The starting design was a nanobody placed against a largely helical surface of a DUF86 domain-containing protein.

Target sequence: MSVRSDAIFVLHILDAADKIAAYVKDLSEDAFRERSMVHDAVIRQIEIIGEATKNLSPEFRASHSAIPWGDMAGMRDKLIHGYMGVDLQAVWDTARDDVPALSSYLRRVVGSGEGSNGT

Starting nanobody, numbered sequentially along the chain: QVQLVESGGGLVQAGGSLRLSCAASGYTSRIKSMGWFRQAPGKEREGVAAMLRYWGLALYADSVKGRFTISRDKGKNTVYLQMDSLKPEDTATYYCAALERDRRGYETRHWGQGTQVTVSS

Co-folded model of the target and the binder:
């Protein structure tokens, strides 16, 4: 994968992260748990993030070791327990904590500076 | 109940390295991160590094970026802090911490007893 291709997949990750933030905006965990369409939307975006990380070059992933690329690629399986359903606590916590932290990191390392993009 | 036990502190020359370990017992799904804080004499306790639970993203204080590396033992409740290129200003008591958040959003931070790191010039 070229550096140009890596930039495309980073933008996919950032776009998915922005959608997740919008979907959970102003929700409590309790409100989130009652809104099944929001669960599905968030899970879909987490899947998109996982797929995009699989397409990043080995060189890009090696230069950003703070990010656990393998764990992100397999995250959907950790959130879904087969027919037993969705781990809603894990989905909520990922959306609230992990996704924003990833977005902040990626904007800093591939943008023109910390938080300068999208102001 | 989460209990945290640190090890690996000690005395080291400037430019040297140490590796801290923190083993957790009573780990629960409500633990959102584990990491390290430090407190030097006369200063407030400050965050050094943290690892988020689900993806395991590593977060660092600016003062330690590029010198310190947090990691964890997959499938187990142990986090490590590899500290390289140590400076005298890194001298502090280092505390392992785990952040718990309940369904209502109340946060509880669990602390170890601390391990001393002393970096001589």
């Amino acid at each position: 994968m070229s550096v140009r291709s890596d930039a495309i997949f980073v933008l996919h990750i950032l776009d998915a992260a922005d959608k997740i933030a919008a979907y959970v905006k102003d929700l409590s965990e309790d409100a989130f748990r009652e809104r099944s369409m929001v669960h599905d939307a968030v899970i879909r975006q987490i899947e998109i993030i996982g797929e995009a990380t699989k397409n990043l070059s080995p060189e890009f992933r090696a230069s950003h070791s703070a990010i656990p690329w393998g764990d992100m690629a397999g995250m959907r399986d950790k959130l879904i327990h087969g027919y037993m359903g969705v781990d809603l606590q894990a989905v909520w916590d990922t959306a609230r904590d992990d996704v924003p932290a990833l977005s902040s990191y990626l904007r800093r390392v591939v943008g023109s500076g910390e938080g300068s993009n999208g102001t | 109940q989460v209990q945290l036990v640190e090890s690996g502190g000690g005395l080291v020359q400037a430019g040297g390295s140490l590796r801290l370990s923190c083993a957790a017992s009573g780990y629960t799904s409500r633990i959102k991160s584990m990491g390290w804080f430090r407190q030097a004499p006369g200063k407030e306790r400050e965050g050094v590094a943290a690892m988020l639970r689900y993806w395991g993203l590593a977060l660092y204080a600016d003062s330690v970026k590029g010198r310190f590396t947090i990691s964890r033992d997959k499938g187990k409740n142990t986090v490590y802090l590899q500290m390289d290129s140590l400076k005298p200003e890194d001298t502090a008591t280092y505390y392992c911490a785990a952040l718990e958040r309940d369904r209502r959003g109340y946060e509880t931070r669990h602390w170890g007893q601390g391990t001393q790191v002393t970096v001589s010039s």

CDR2 formed the centre of the interface. Its W55 lay among target I49, M72, M75, T94, V99 and L102, with a backbone hydrogen bond to target D98, while binder L52, Y54 and L57 covered the surrounding surface. CDR1 reached target E29 and Q89, and in CDR3, R101 and R103 formed salt bridges with target D97 and D30, respectively. All structures were predicted, and each effect came from comparing computed interfaces, not from measurement. Each candidate was built on and compared with the working design, the best one up to that point.

The first candidate, L57E, was far less likely to bind, by the model. The leucine had rested against target I67, P68 and A101, and the mutant could not be placed reliably. A charged carboxylate was probably costly to bury on this nonpolar patch.

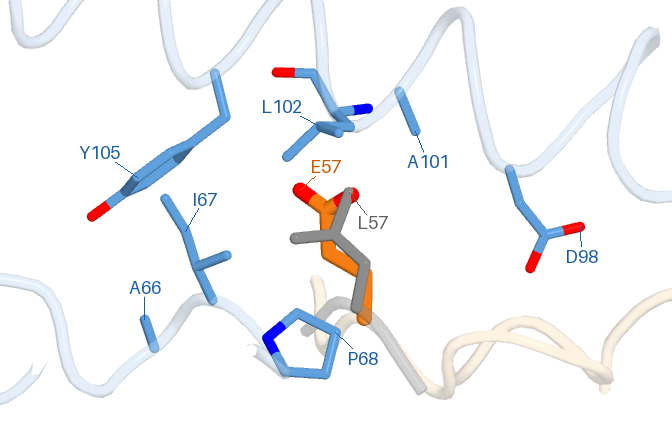
L57E is shown with the old side chain in gray, the new one in orange and target residues, including I67, P68 and A101, in blue. Each close-up shows one of several predicted models, with close polar atoms joined by dashes; some don't hold up in repeat predictions, and the text doesn't count them.

L52N, also in CDR2, left predicted affinity about the same and was not kept. The leucine had leaned on target D98, whereas asparagine lay against target D97 and hydrogen-bonded to its backbone. Binder W55 and L57 also gained contacts with target D71 and Y105, respectively, but gains and losses apparently balanced.

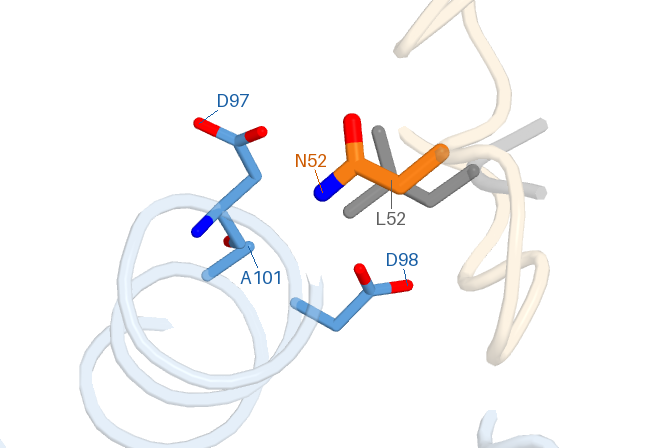
L52N is shown beside target D97, D98 and A101.

In CDR3, R103A was expected to reduce affinity. The arginine had paired with target D30 while lying against the like-charged target R33. Alanine gave no dependable binding pose, suggesting that the salt bridge had been worth more than any relief from repulsion.

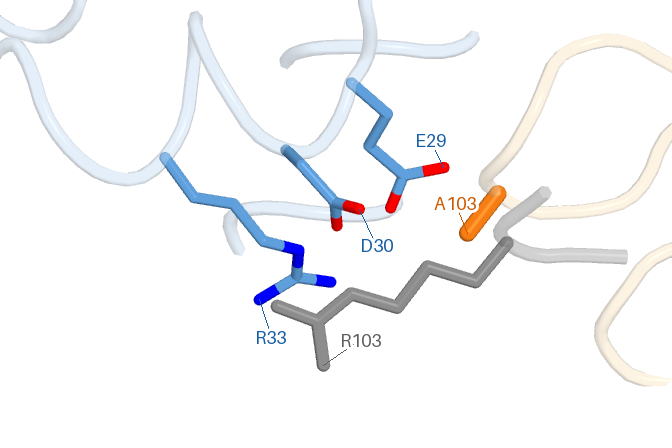
R103A is shown with target E29, D30 and R33.

R103Y also made binding less likely in the model, and the nanobody's placement was again uncertain. Tyrosine offered bulk and a hydroxyl, but these apparently could not replace a positive charge opposite target D30.

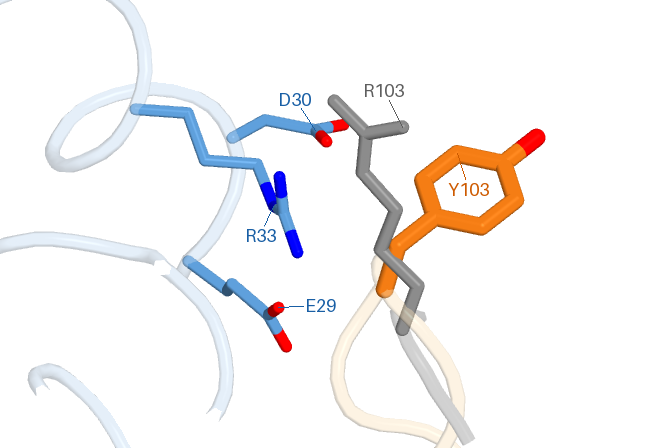
R103Y is drawn near target E29, D30 and R33.

The charge reversal R103D was predicted to reduce affinity sharply. No reliable complex emerged, but an aspartate in the arginine's place would have faced the acidic target E29 and D30. Repulsion added to a lost salt bridge could explain why it fared worse than the neutral replacements.

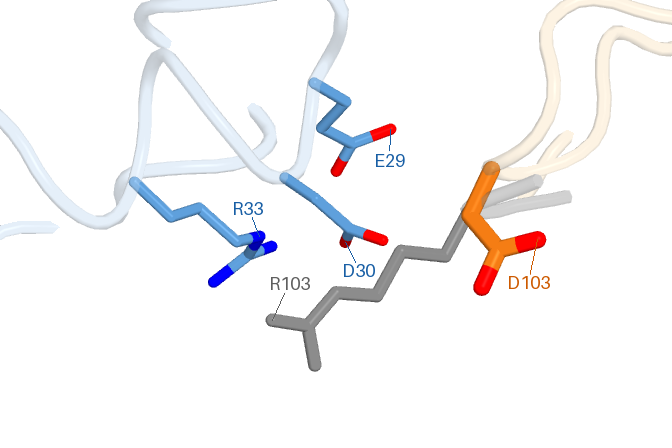
R103D appears alongside target E29, D30 and R33.

G56K, in CDR2, was expected to enhance affinity and entered the working design. Glycine had only grazed target P68 and D98, and lysine made similarly faint contact with target P68 and D71. Its neighbours gained more: binder L52 met target A101, binder Y54 met target D98, and binder W55 met target D71. The benefit may have come from a resettled loop or from attraction to the acidic surface, although the lysine formed no salt bridge.

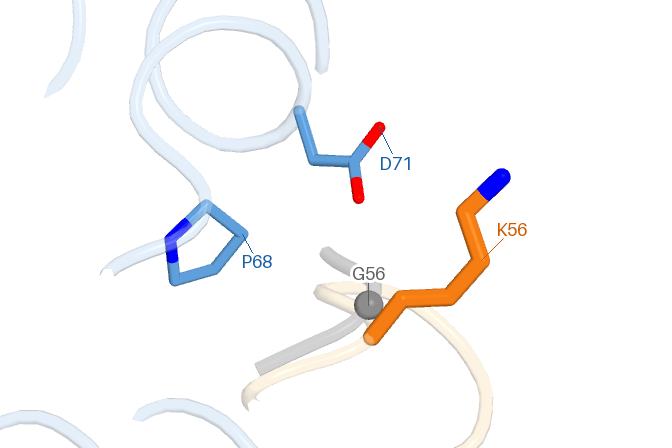
G56K is shown with target P68 and D71.

With L52Y, the model made binding less likely. Leucine had touched target D98 and A101, and tyrosine kept the latter while trading D98 for target D97. The ring may have been awkward to accommodate, but the contacts did not clearly explain the loss.

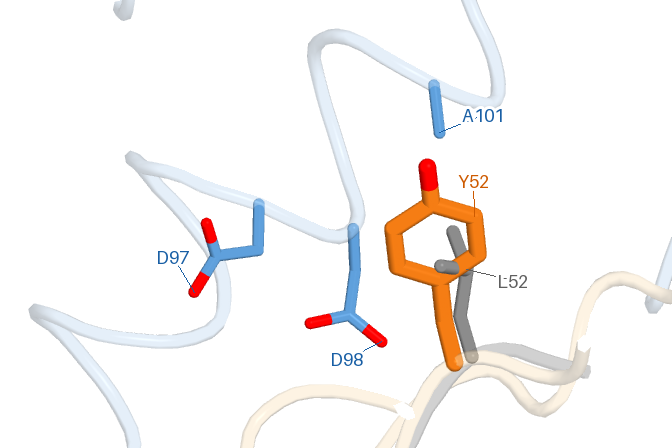
L52Y is drawn beside target D97, D98 and A101.

The CDR1 mutation K32L had no appreciable effect on expected affinity and was set aside. Lysine had contacted target D93 and D97, forming a salt bridge with the former. Leucine retained only packing against D93, and binder L52 lost touch with target A101. This salt bridge seemed to contribute little on balance, as is common for ion pairs that compete with water.

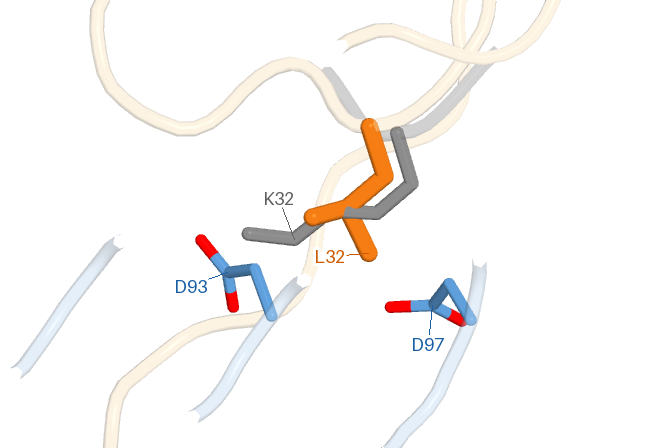
K32L is shown near target D93 and D97.

Y54A was expected to lower affinity. The tyrosine had spread across target M75, A90, D93 and D98, with a backbone hydrogen bond to the last, whereas alanine touched only target T94. Binder K32, L52 and L57 also lost contacts. A new backbone hydrogen bond between binder R103 and target D30 did not compensate, perhaps because CDR2 sat less well without the bond from position 54 to target D98.

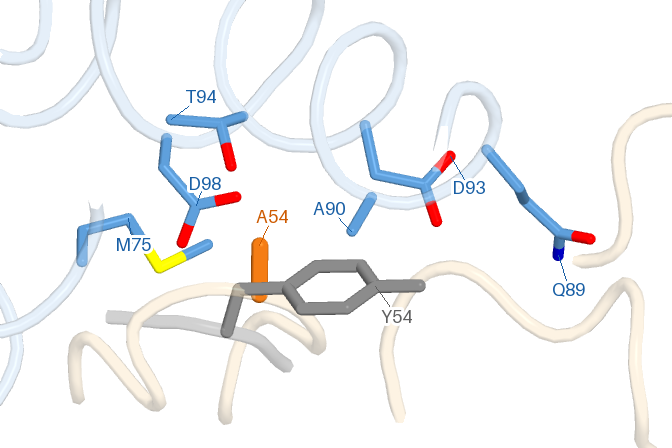
Y54A is shown among target M75, A90, D93, T94 and D98.

The L57P candidate suffered a large drop in predicted affinity. Leucine in the working design had contacted target P68, A101, L102 and Y105, and with proline the model settled on no trustworthy arrangement. Proline has a short reach, restricts the backbone and lacks an amide hydrogen, any of which could have disturbed the loop's fit.

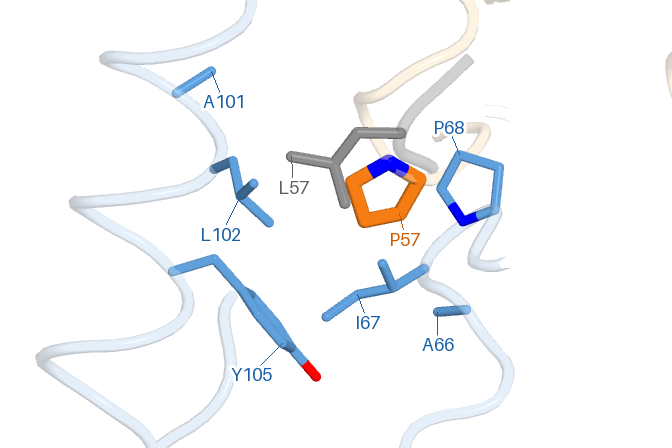
L57P is drawn with target residues including P68, A101, L102 and Y105.

R103Y, now tested in the presence of binder K56, was again expected to reduce affinity. Tyrosine merely brushed target E29 and D30, where arginine had made close contact and a salt bridge to D30. Binder K32 also switched its salt bridge from target D93 to D97. The result again pointed to the value of positive charge at binder position 103.

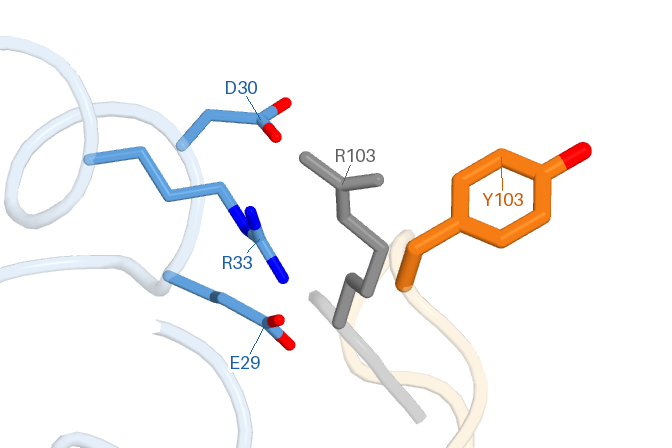
R103Y is shown next to target E29 and D30.

By the model, S29G in CDR1 made the nanobody much less likely to bind. Serine had made a backbone hydrogen bond to target Q89, and the mutant had no well-defined placement. Glycine can make the same backbone bond, so that contact alone did not explain the result; added loop flexibility was one possible cause.

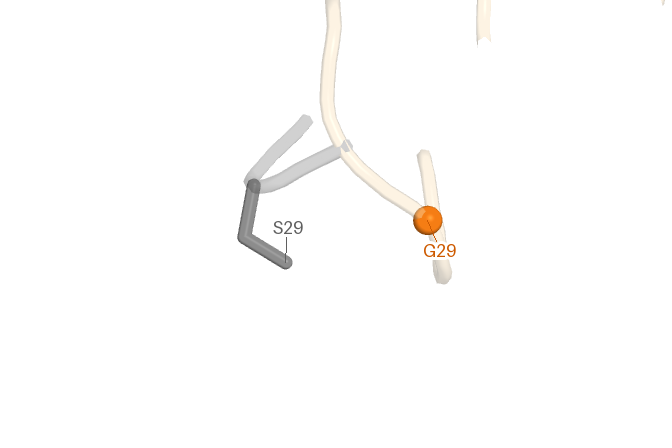
The S29G variant is laid onto the earlier design's pose, with no target residue close enough to be drawn.

L57Y was predicted to weaken binding. Tyrosine preserved the leucine's contacts with target P68, A101 and Y105 but lost target L102. Binder L52 also lost target A101, and binder K32 moved from target D93 to D97. A rigid, flat ring probably fitted this patch less closely than an aliphatic chain.

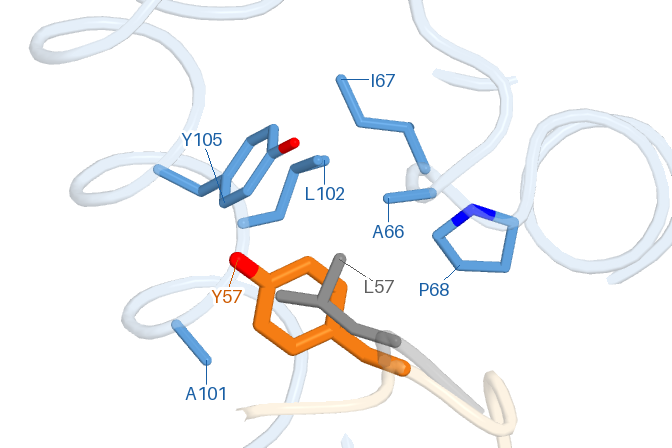
L57Y appears with target residues including P68, A101, L102 and Y105.

R53N, in CDR2, lowered the modelled likelihood of binding. The arginine had made only glancing contact with target D98, yet the mutant could not be positioned with confidence. Direct contacts offered little explanation, though longer-range attraction to the target's aspartates may have mattered.

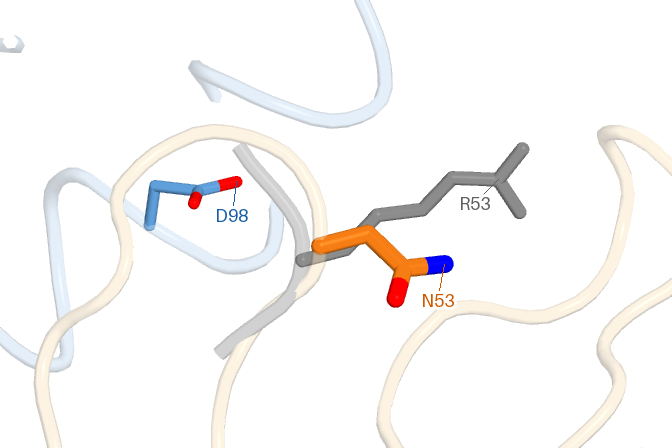
R53N is shown beside target D98.

The double mutation Y54G/K56G was expected to enhance affinity greatly, and this candidate became the working design. Binder position 54 gave up the tyrosine's packing but kept its backbone hydrogen bond to target D98. The restored G56, replacing a lysine that had scarcely reached the target, made another such bond to D98, as did binder L57. With W55, a continuous stretch of CDR2 backbone now engaged this one aspartate. Binder A58 also regained a backbone bond to target A66 and binder L52 shifted from target A101 to D97, while binder K32 and W55 lost packing against target D97 and D71, respectively.

Glycine's conformational freedom plausibly let the loop curl around the carboxylate in a way that alanine at position 54 had not. Because K56G undid the earlier mutation, this candidate differed from the start only by Y54G, which therefore accounted for the predicted gain over the starting design. Whether removing the lysine helped in itself was not tested alongside G54.

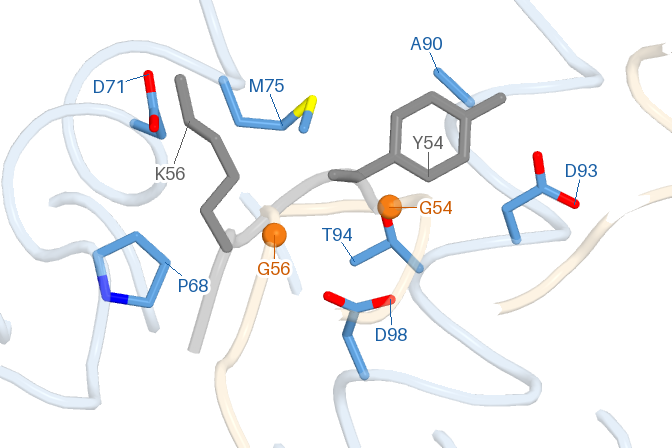
Y54G/K56G is shown with target residues including P68, D71, M75, D93 and D98.

L57M made binding more likely, by the model, and was kept. Methionine preserved the leucine's contacts with target I67, P68, A101 and L102 and the backbone bond to target D98, and it added packing against D98. Its longer, unbranched chain probably followed the surface more closely while remaining nonpolar.

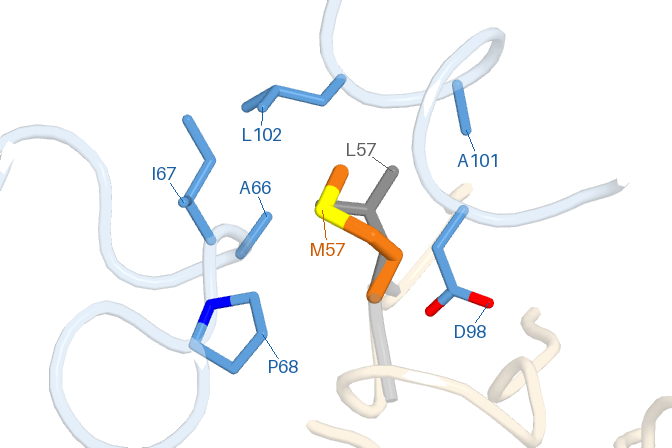
L57M is drawn among target I67, P68, D98, A101 and L102.

The best design overall carried Y54G/L57M relative to the start. Its interface was predicted with confidence, and its affinity was expected to be much higher than that of the starting nanobody.

Final sequence: QVQLVESGGGLVQAGGSLRLSCAASGYTSRIKSMGWFRQAPGKEREGVAAMLRGWGMALYADSVKGRFTISRDKGKNTVYLQMDSLKPEDTATYYCAALERDRRGYETRHWGQGTQVTVSS

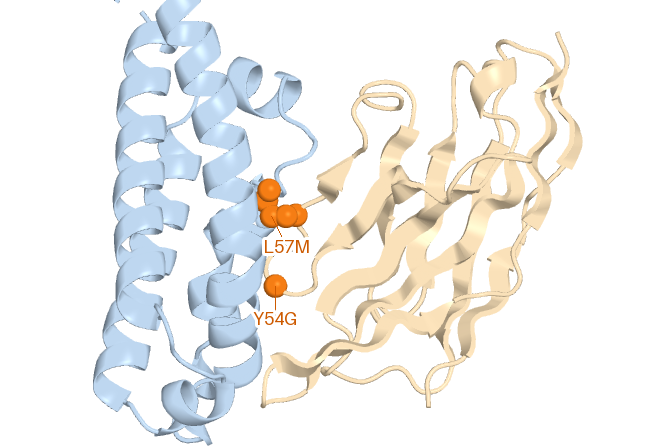
The whole final complex is shown with the target in pale blue, the binder in pale orange and the side chains that differ from the start as orange spheres.

Overall, the predictions favored a binder whose CDR2 backbone, from position 54 to 57, hydrogen-bonded to target D98, with glycines at 54 and 56 in the best arrangement. Between them, W55 occupied the target's hydrophobic pocket, although no replacement for it was tested. Binder position 57 called for a flexible nonpolar chain, methionine ahead of leucine, with tyrosine disfavored and glutamate and proline strongly so. The model also favored keeping binder R103 opposite target D30, along with binder R53 and S29. Binder position 32 tolerated leucine, and position 52 tolerated asparagine but not tyrosine. Other binder changes to avoid were alanine at 54, glycine at 29 and loss of the positive charge at 103, above all its replacement by an acid.